Q: The target is a cupin from the Patescibacteria group: MVVMPNTIIKPWGFEIKLTDDSLPYSGKIAFTKAGHRWSLQSHDQKTETITLLSGQAKFTLGQDTNEMKPNIGYTVLPNTIHRFEAISDCVTVEIATPEIGTTTRLQDDFNRPSETETIRNSPNRGWNNLNE

The starting antibody Fv, numbered sequentially along each chain, is: VH: DVQLQESGPSLVKPSQTLSLTCSVTGDSITRINFSWIRKFPGNRLEYMGYVTLLGITVYNPSLKSRISITRDTSKNQYYLDLNSVTTEDTATYYCANLSLGYWGQGTLVTVSA VL: DIVLTQSPATLSVTPGNSVSLSCRASQSVYILLHWYQQKSHESPRLLIKAASELMSGIPSRFSGSGSGTDFTLSINSVETEDFGMYFCQQNLNQQSTFGGGTKLEIK

Here is the predicted structure of the unmutated complex.
Amino acid sequence: MVVMPNTIIKPWGFEIKLTDDSLPYSGKIAFTKAGHRWSLQSHDQKTETITLLSGQAKFTLGQDTNEMKPNIGYTVLPNTIHRFEAISDCVTVEIATPEIGTTTRLQDDFNRPSETETIRNSPNRGWNNLNE
Amino acid sequence: DVQLQESGPSLVKPSQTLSLTCSVTGDSITRINFSWIRKFPGNRLEYMGYVTLLGITVYNPSLKSRISITRDTSKNQYYLDLNSVTTEDTATYYCANLSLGYWGQGTLVTVSA
Amino acid sequence: DIVLTQSPATLSVTPGNSVSLSCRASQSVYILLHWYQQKSHESPRLLIKAASELMSGIPSRFSGSGSGTDFTLSINSVETEDFGMYFCQQNLNQQSTFGGGTKLEIK
């Protein structure tokens, strides 16, 4: 059965969700606009590996912030703070365990709430006042 | 409802290995992370380590040389081995999912000659 | 290691009065600070997640506040079932630690 892609609009760009929530794994492609960054965040359950396919970016993982090497897997264990920051327009791939639990946003340029299952499934994902 | 139950010996001699089992019902250990925590007689809690959904272990550095956490997904169980125990390892041992707030009842393990 | 210092160590209170329990971290944990209650002969119970998120089934008289290094658990109008131990816990970057606890007891 072919899974229809879901496009999820983000204030920094958009994601294409590649996998159905019923699968024991998750896959996403993210498109991040130059000069934009994701929230500094932590997942309580999810383990994910993120790789940079194109563009120039910085990646914060734990206590370290470094220029992200393309085509290298950056694995984020649960309860590890991390942040992606696009220097140029970027494409990333994320492979992860299922979308469960909570994503706590520690710092967010867009004043978004933390991401729970309810928020993930709501209109506009609970976002308001998306200032640039 | 997720339930956790610790089991194992209540008395272990110094220098031996303390081995405990956490049996999980109500959800699969392939979906929820679990931790081992212990509570010492003075009410001090110590995080011992956990294992991710993928079986990747993360240990408290103070225990790194002595601790092993493993699992058997077919039995829906987690295991704790703590080597070379001393009387200072006397504690109530819990398995838990800290982010969802699920805790087992705990099992008291006394290390005594 | 991130040290969590809870104060006071013991807090005596008459039911009906309100109390505040303090937890201070040796370095910023952002809002990754959680509060647990443990009554005699029971397992710990998660009350507050991420500094201020009240868990389902926890009475609204419990609340949490703070960020960075200084955190507070407040109990408005303490009830007899609230007596026991209270622990804070942080889980920043895979190095979870607990505070030493505050014992809440009847005055």
């Amino acid at each position: 059965m072919v899974v229809m892609p879901n496009t999820i609009i983000k204030p920094w760009g958009f994601e294409i969700k590649l996998t159905d929530d019923s699968l024991p794994y998750s896959g996403k492609i993210a498109f991040t606009k130059a000069g934009h960054r994701w929230s500094l965040q932590s997942h309580d359950q999810k383990t994910e590996t993120i790789t940079l396919l194109s563009g120039q970016a910085k990646f914060t993982l734990g206590q370290d912030t470094n220029e992200m090497k393309p085509n290298i897997g950056y694995t984020v264990l649960p309860n590890t703070i991390h942040r992606f920051e696009a220097i140029s327009d970027c494409v990333t791939v994320e492979i992860a365990t299922p979308e469960i639990g909570t994503t706590t946003r520690l710092q967010d340029d867009f004043n978004r709430p933390s991401e729970t299952e309810t928020i993930r499934n709501s209109p506009n994902r609970g976002w308001n006042n998306l200032n640039e | 409802d997720v339930q956790l139950q610790e089991s194992g010996p209540s008395l272990v001699k110094p220098s031996q290995t303390l081995s405990l089992t956490c049996s999980v019902t109500g959800d699969s250990i392939t979906r929820i992370n679990f931790s081992w925590i212990r509570k010492f007689p003075g009410n001090r809690l110590e995080y011992m380590g956990y294992v991710t959904l993928l079986g990747i272990t993360v240990y408290n550095p103070s225990l790194k040389s002595r601790i092993s956490i493993t699992r058997d997904t077919s039995k829906n169980q987690y295991y704790l081995d703590l080597n070379s125990v001393t009387t200072e390892d006397t504690a109530t041992y819990y398995c838990a999912n800290l982010s969802l707030g699920y805790w087992g009842q705990g099992t008291l393990v006394t290390v005594s000659a | 290691d991130i040290v969590l210092t809870q104060s006071p160590a013991t807090l005596s209170v008459t039911p009906g009065n309100s109390v505040s329990l303090s937890c201070r971290a040796s370095q910023s944990v952002y809002i990754l600070l959680h509060w647990y209650q443990q009554k005699s002969h029971e397992s710990p119970r998660l009350l507050i997640k991420a500094a201020s998120e009240l868990m389902s089934g926890i009475p609204s008289r419990f609340s949490g506040s703070g960020s960075g290094t200084d955190f507070t658990l407040s109990i408005n109008s303490v009830e007899t079932e609230d007596f026991g131990m209270y622990f804070c816990q942080q889980n920043l970057n895979q190095q979870s630690t607990f505070g030493g606890g505050t014992k809440l007891e009847i005055k």

Every structure and outcome here is a computer prediction of the interface, and none is a laboratory measurement.

Light L92, in CDR-L3, rests against target I81. What does L92F do?

A: The mutant scores below the starting design, and no reliable binding pose emerges. Phenylalanine is hydrophobic like leucine, but its rigid ring may be too bulky for the space beside target I81. The leucine stays.

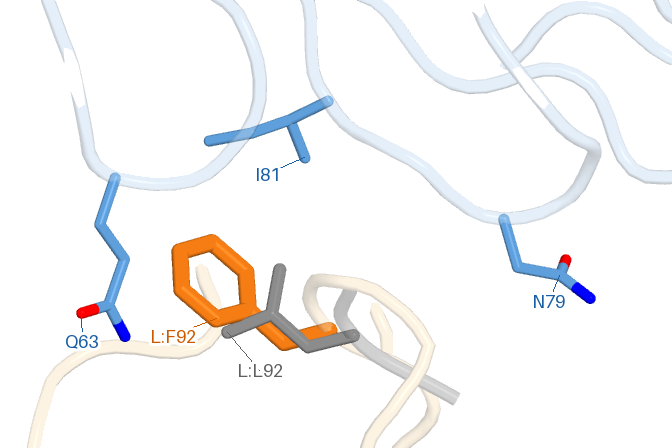
Light L92F near target Q63, N79 and I81, with the old side chain in gray, the new one in orange and the target in blue. In every panel, a dashed line is a polar contact in that particular model; a bond that most other predictions lack is treated as absent in the text.

Q: Heavy N33, in CDR-H1, hydrogen-bonds with target Q45. How does N33F fare?

A: It is predicted to be neutral and is not adopted. The ring lies against target Q45 and P78, but the hydrogen bonding disappears and heavy T52 loses touch with P78. The added packing probably just offsets those losses.

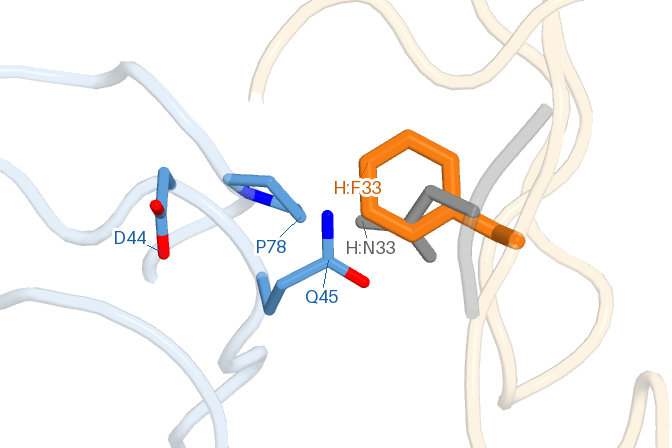
Heavy N33F with target D44, Q45 and P78.

Q: What about light Y30M, in CDR-L1, where the tyrosine covers target L40 and L106?

A: Computed binding goes down sharply, and the complex cannot be placed with confidence. A thin, flexible methionine likely cannot stand in for a broad ring across these leucines, so Y30 remains.

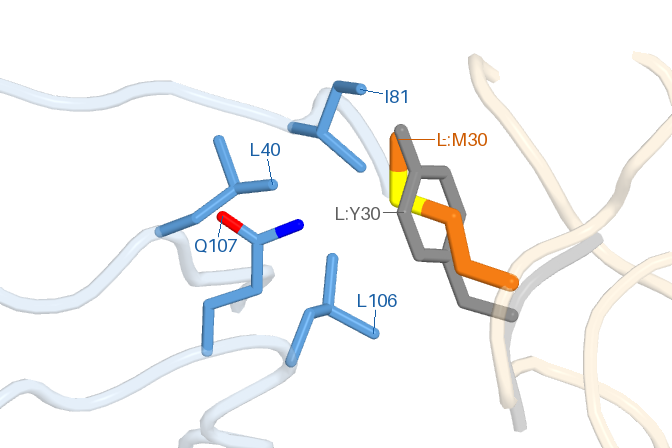
Light Y30M with target L40, I81, L106 and Q107.

Q: Heavy S99, in CDR-H3, touches target D44 and hydrogen-bonds to target Q45. What happens with S99P?

A: This mutation is predicted to be beneficial, giving the best design so far. Proline loses the hydrogen bond and only grazes those residues, so the contacts do not explain the gain. It may help by restricting the backbone and holding the loop in a suitable shape.

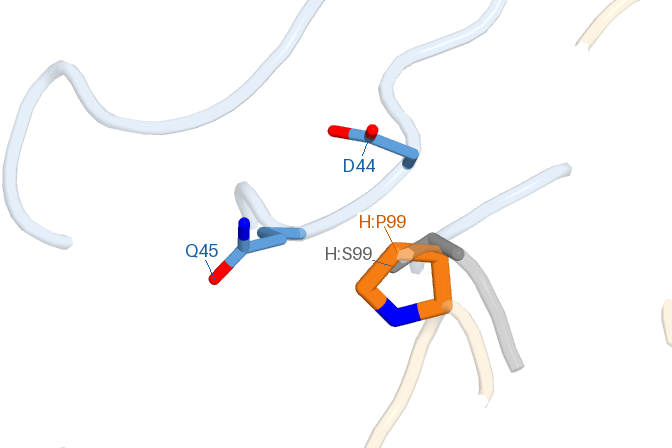
Heavy S99P with target D44 and Q45.

Q: The next mutant combines heavy F34L, heavy G101Q and light Q94N. Neither heavy residue has a lasting target contact, while light Q94, in CDR-L3, now hydrogen-bonds to target T80. How does it compare?

A: It scores above the best design so far, and all three mutations are carried forward. The heavy positions still make no consistent contact. Light N94 keeps the bond to target T80 and adds one to the backbone of target P78. The shorter amide may suit this loop, although this mutant alone cannot assign the credit.

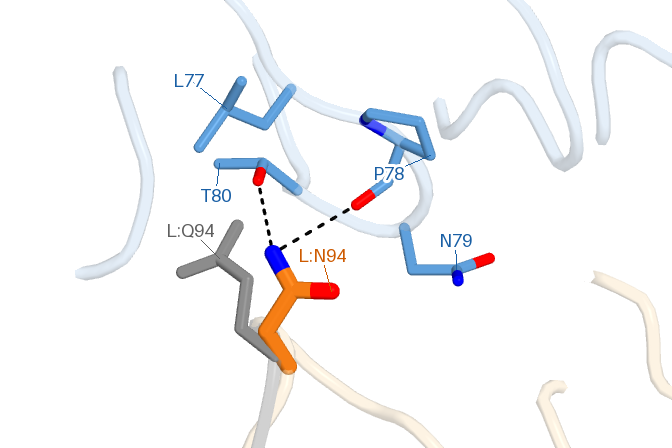
Light Q94N with target L77, P78, N79 and T80.

Q: Now take heavy I29V with light I31K and Q95R. Of the old residues, only light I31, in CDR-L1, has a steady partner, target T104. What is the result?

A: Computed binding goes up, and this becomes the best design so far. Light K31 still lies against target T104 and also hydrogen-bonds to target S114, while the other two make no stable contact. Elsewhere, heavy P99 settles against target D44 and light L32 leaves target S42. Lysine's long chain and polar tip plausibly suit this site, but its contribution is not isolated.

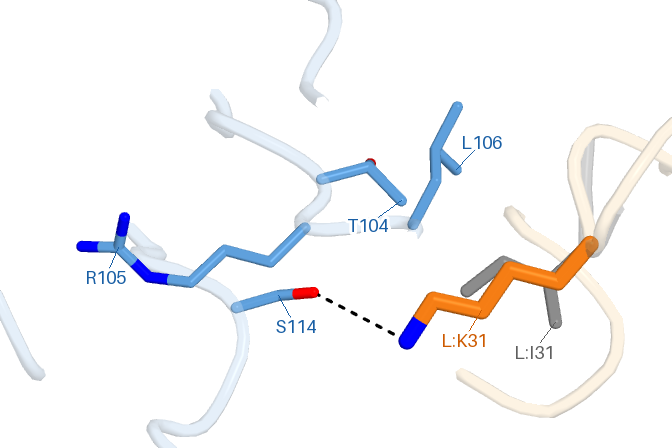
Light I31K with target T104, R105, L106 and S114.

Q: Light N94 bonds to target T80 and the backbone of target P78. What does reverting it with N94Q do?

A: The reversal is predicted to be harmful, so N94 stays. Glutamine keeps only the bond to T80. Heavy L98 also loses its contact with target P78, although light L32 regains target S42. This single mutation shows that asparagine is favored over glutamine here, probably because an extra methylene puts the amide out of position for the P78 backbone.

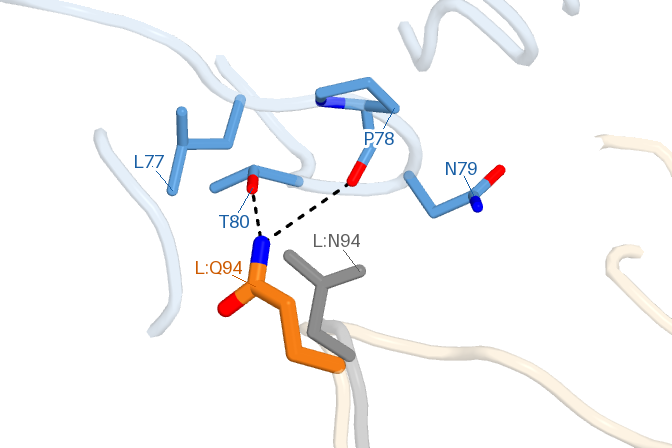
Light N94Q with target L77, P78, N79 and T80.

Q: Consider heavy V58L, heavy L98S and light N93I. Heavy V58 brushes target L77, and heavy L98 sits against target P78. Light N93, in CDR-L3, touches target G62 and hydrogen-bonds to the backbones of target N79 and I81. How does the combination do?

A: It scores far below the best design so far, with no dependable pose. Isoleucine has no side-chain group for hydrogen bonding, and serine offers little hydrophobic surface to the target's proline. Either could matter, as could the larger residue at heavy 58.

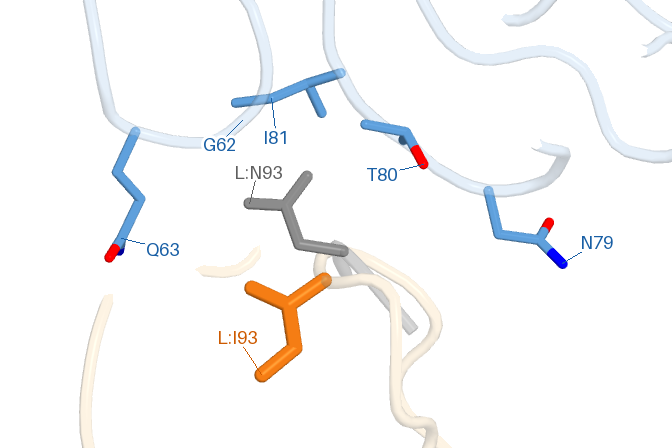
Light N93I with target G62, Q63, N79, T80 and I81.

Q: Heavy L54, in CDR-H2, nestles against target T47 and T97. What about L54F?

A: This one is predicted to be deleterious, and the leucine is retained. Phenylalanine meets the same threonines, and light L32 regains target S42, so the contacts offer no clear explanation. A flat ring may simply fit there less well than a branched side chain.

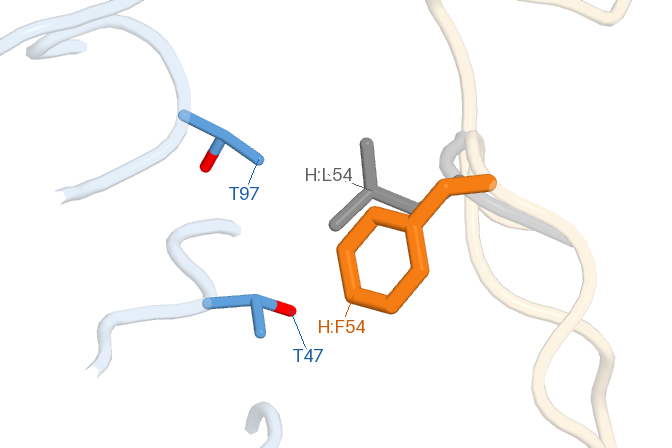
Heavy L54F with target T47 and T97.

Q: Another mutant carries heavy P99S with light K31I and N94G. Heavy P99 lies against target D44 and Q45, light K31 reaches target T104 and S114, and light N94 bonds to target P78 and T80. Where does it land?

A: Computed binding goes down a long way. Heavy S99 holds no steady contact, light I31 keeps only target T104, and light G94 merely skims target N79. Heavy Y50 also loses its hydrogen bond to the backbone of target P78. The loss of polar contacts is a likely cause, though it cannot be divided among the mutations.

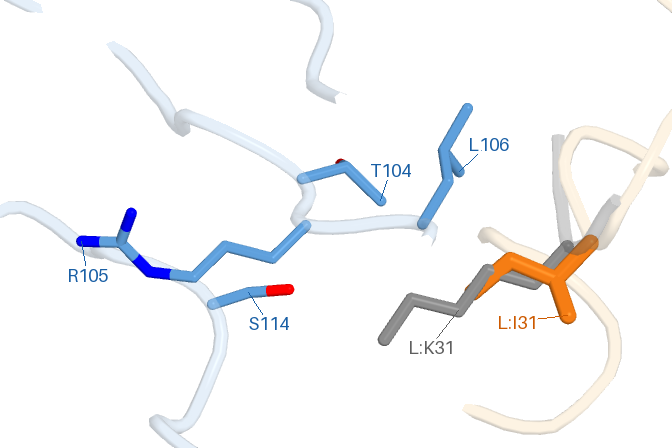
Light K31I with target T104, R105, L106 and S114.

Q: What about heavy N33Y and Y50L with light N93M? Heavy N33 bonds to the backbone of target Q45, and heavy Y50, in CDR-H2, both leans on target P78 and bonds to its backbone. Light N93 holds target G62, N79 and I81.

A: Together they are predicted to be very harmful, and the binding pose is uncertain. Leucine lacks tyrosine's ring and hydroxyl, and methionine lacks asparagine's amide. Since phenylalanine was tolerated at heavy 33 earlier, those two losses are the likelier causes, but none is tested alone.

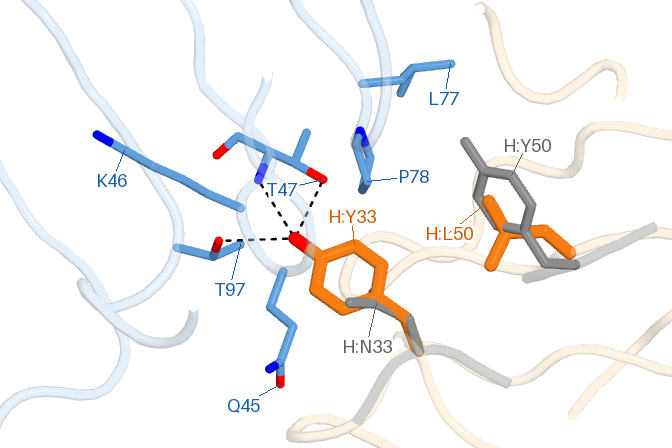
Heavy N33Y and Y50L with target Q45, K46, T47, L77, P78 and T97.

Q: Light L32, in CDR-L1, contacts target T104 and L106, while light N93 and N94 hydrogen-bond along target P78 to I81. What do L32V, N93Q and N94S do together?

A: The mutant scores well below the best design so far and yields no trustworthy pose. Each swap preserves general chemistry but changes length, with valine and serine shorter and glutamine longer. This suggests that reach matters at one or more of these positions.

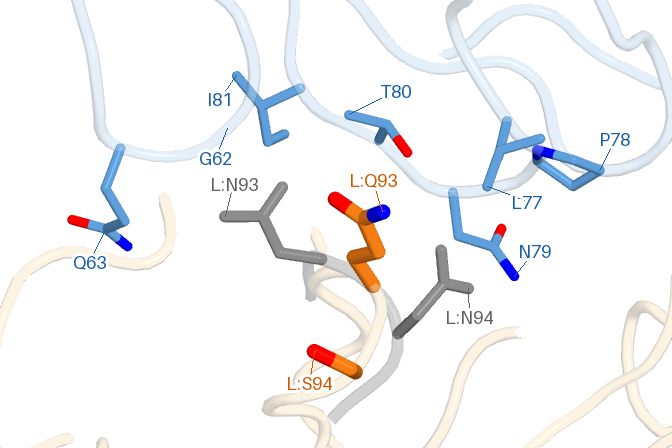
Light N93Q and N94S with target G62, Q63, L77, P78, N79, T80 and I81.

Q: Next are light Y30L, L32I and N91F. Y30 covers target L40 and L106, L32 meets target T104 and L106, and N91, in CDR-L3, touches and hydrogen-bonds to target N79. What is predicted?

A: Computed binding goes down steeply. Light L30 touches target I81 and L106 but not L40, light I32 keeps only target L106, and light F91 meets target N79 without a hydrogen bond. Light K31 also loses target T104 and S114. CDR-L1 seems to sit differently, and the missing bond may add to the cost.

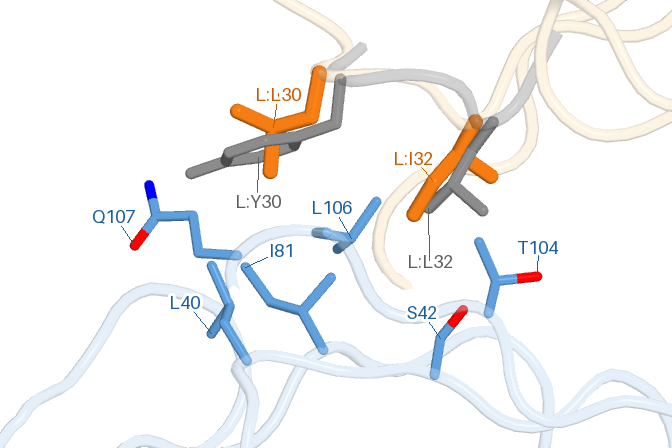
Light Y30L and L32I with target L40, S42, I81, T104, L106 and Q107.

Q: How about heavy L53Y with light Y30F and N93Y? Heavy L53, in CDR-H2, rests on target T97, light Y30 on target L40 and L106, and light N93 on target G62, N79 and I81.

A: The set is predicted to be strongly deleterious, with no well-defined pose. Y30F removes only a hydroxyl, whereas the other mutations introduce large rings, so crowding is a plausible cause. This mutant cannot show whether phenylalanine alone would serve at light 30.

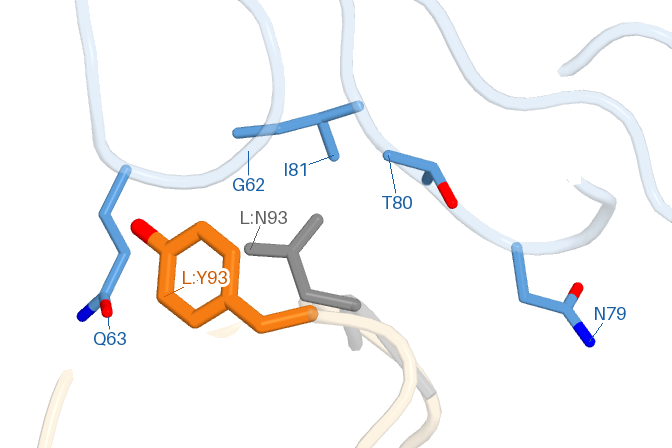
Light N93Y with target G62, Q63, N79, T80 and I81.

Q: Take heavy V29I with light N91W and L92I. Heavy V29 has no regular partner, light N91 bonds to target N79, and light L92 touches target I81. How does that come out?

A: It scores below the best design so far. Heavy I29 still has no partner. Light W91 touches target N79 without the bond, and light I92 keeps target I81, which light L32 now also meets. Light N94 loses its bonds to target P78 and T80, and heavy P99 leaves target D44. The bulky tryptophan, or the altered branching beside it, may displace CDR-L3.

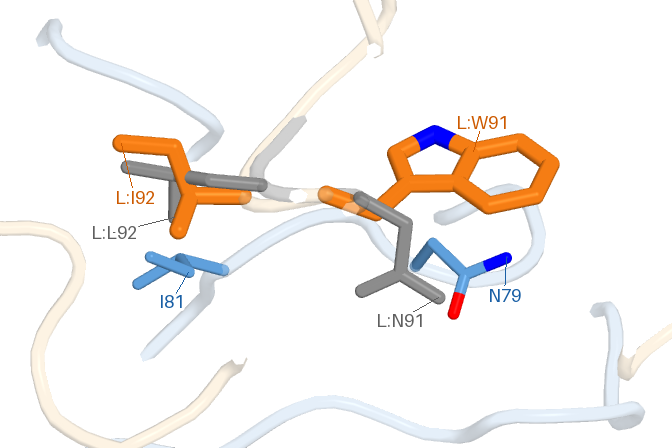
Light L92I and N91W with target N79 and I81.

Q: Heavy R31, in CDR-H1, only grazes target I100, light Y30 spans target L40 and L106, and light L92 sits on target I81. What follows from heavy R31N with light Y30E and L92I?

A: There is a large drop in computed binding, and the pose is unresolved. A charged glutamate facing the target's leucines is the likeliest problem, consistent with the poor result for Y30M, though the other mutations may contribute.

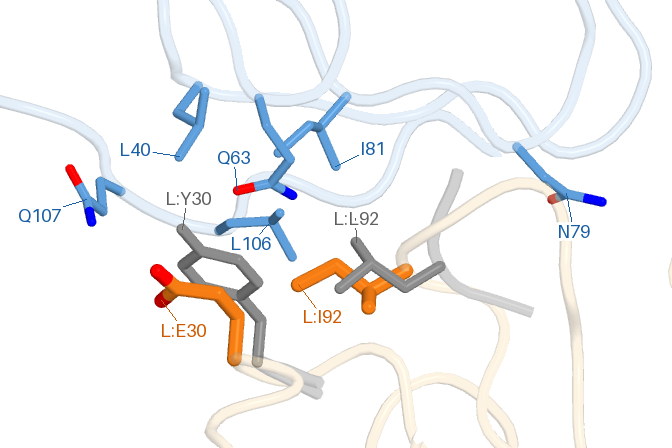
Light Y30E and L92I with target L40, Q63, N79, I81, L106 and Q107.

Q: Which design is best overall?

A: It carries heavy I29V, F34L, S99P and G101Q with light I31K, Q94N and Q95R. It scores far above the start, and its interface is predicted with moderate confidence.

Its sequence is: VH: DVQLQESGPSLVKPSQTLSLTCSVTGDSVTRINLSWIRKFPGNRLEYMGYVTLLGITVYNPSLKSRISITRDTSKNQYYLDLNSVTTEDTATYYCANLPLQYWGQGTLVTVSA VL: DIVLTQSPATLSVTPGNSVSLSCRASQSVYKLLHWYQQKSHESPRLLIKAASELMSGIPSRFSGSGSGTDFTLSINSVETEDFGMYFCQQNLNNRSTFGGGTKLEIK

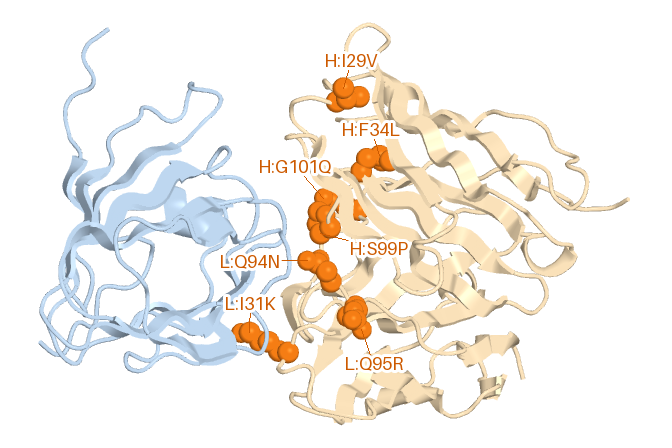
The final complex, with the target in pale blue, the binder in pale orange and side chains that differ from the start as orange spheres.

Q: What does this target want from a binder?

A: The predictions favor compact polar side chains along target P78 to I81, supplied by light N91, N93 and N94, with heavy Y50 and L98 against P78. The preference is clearest at light 94. Every replacement of light N91 or N93 fares worse, but always alongside other mutations.

Around these hydrogen bonds, they favor closely fitted hydrophobic groups: light Y30 over target L40 and L106, light L32 on target T104 and L106, light L92 on target I81, and heavy L54 on target T47 and T97. Heavy L53 and I56 add contacts with target T97 and L77, respectively.

Near target D44 and Q45, proline is preferred to serine at heavy 99, and heavy 33 accepts asparagine or phenylalanine. Light K49, never varied, forms a salt bridge with target D44 and a hydrogen bond to target T102. Light K31 reaches target S114, though its benefit is not established separately.

The predictions argue against phenylalanine at light 92 or heavy 54, giving up the ring at light 30, and lengthening or stripping away the amides of CDR-L3.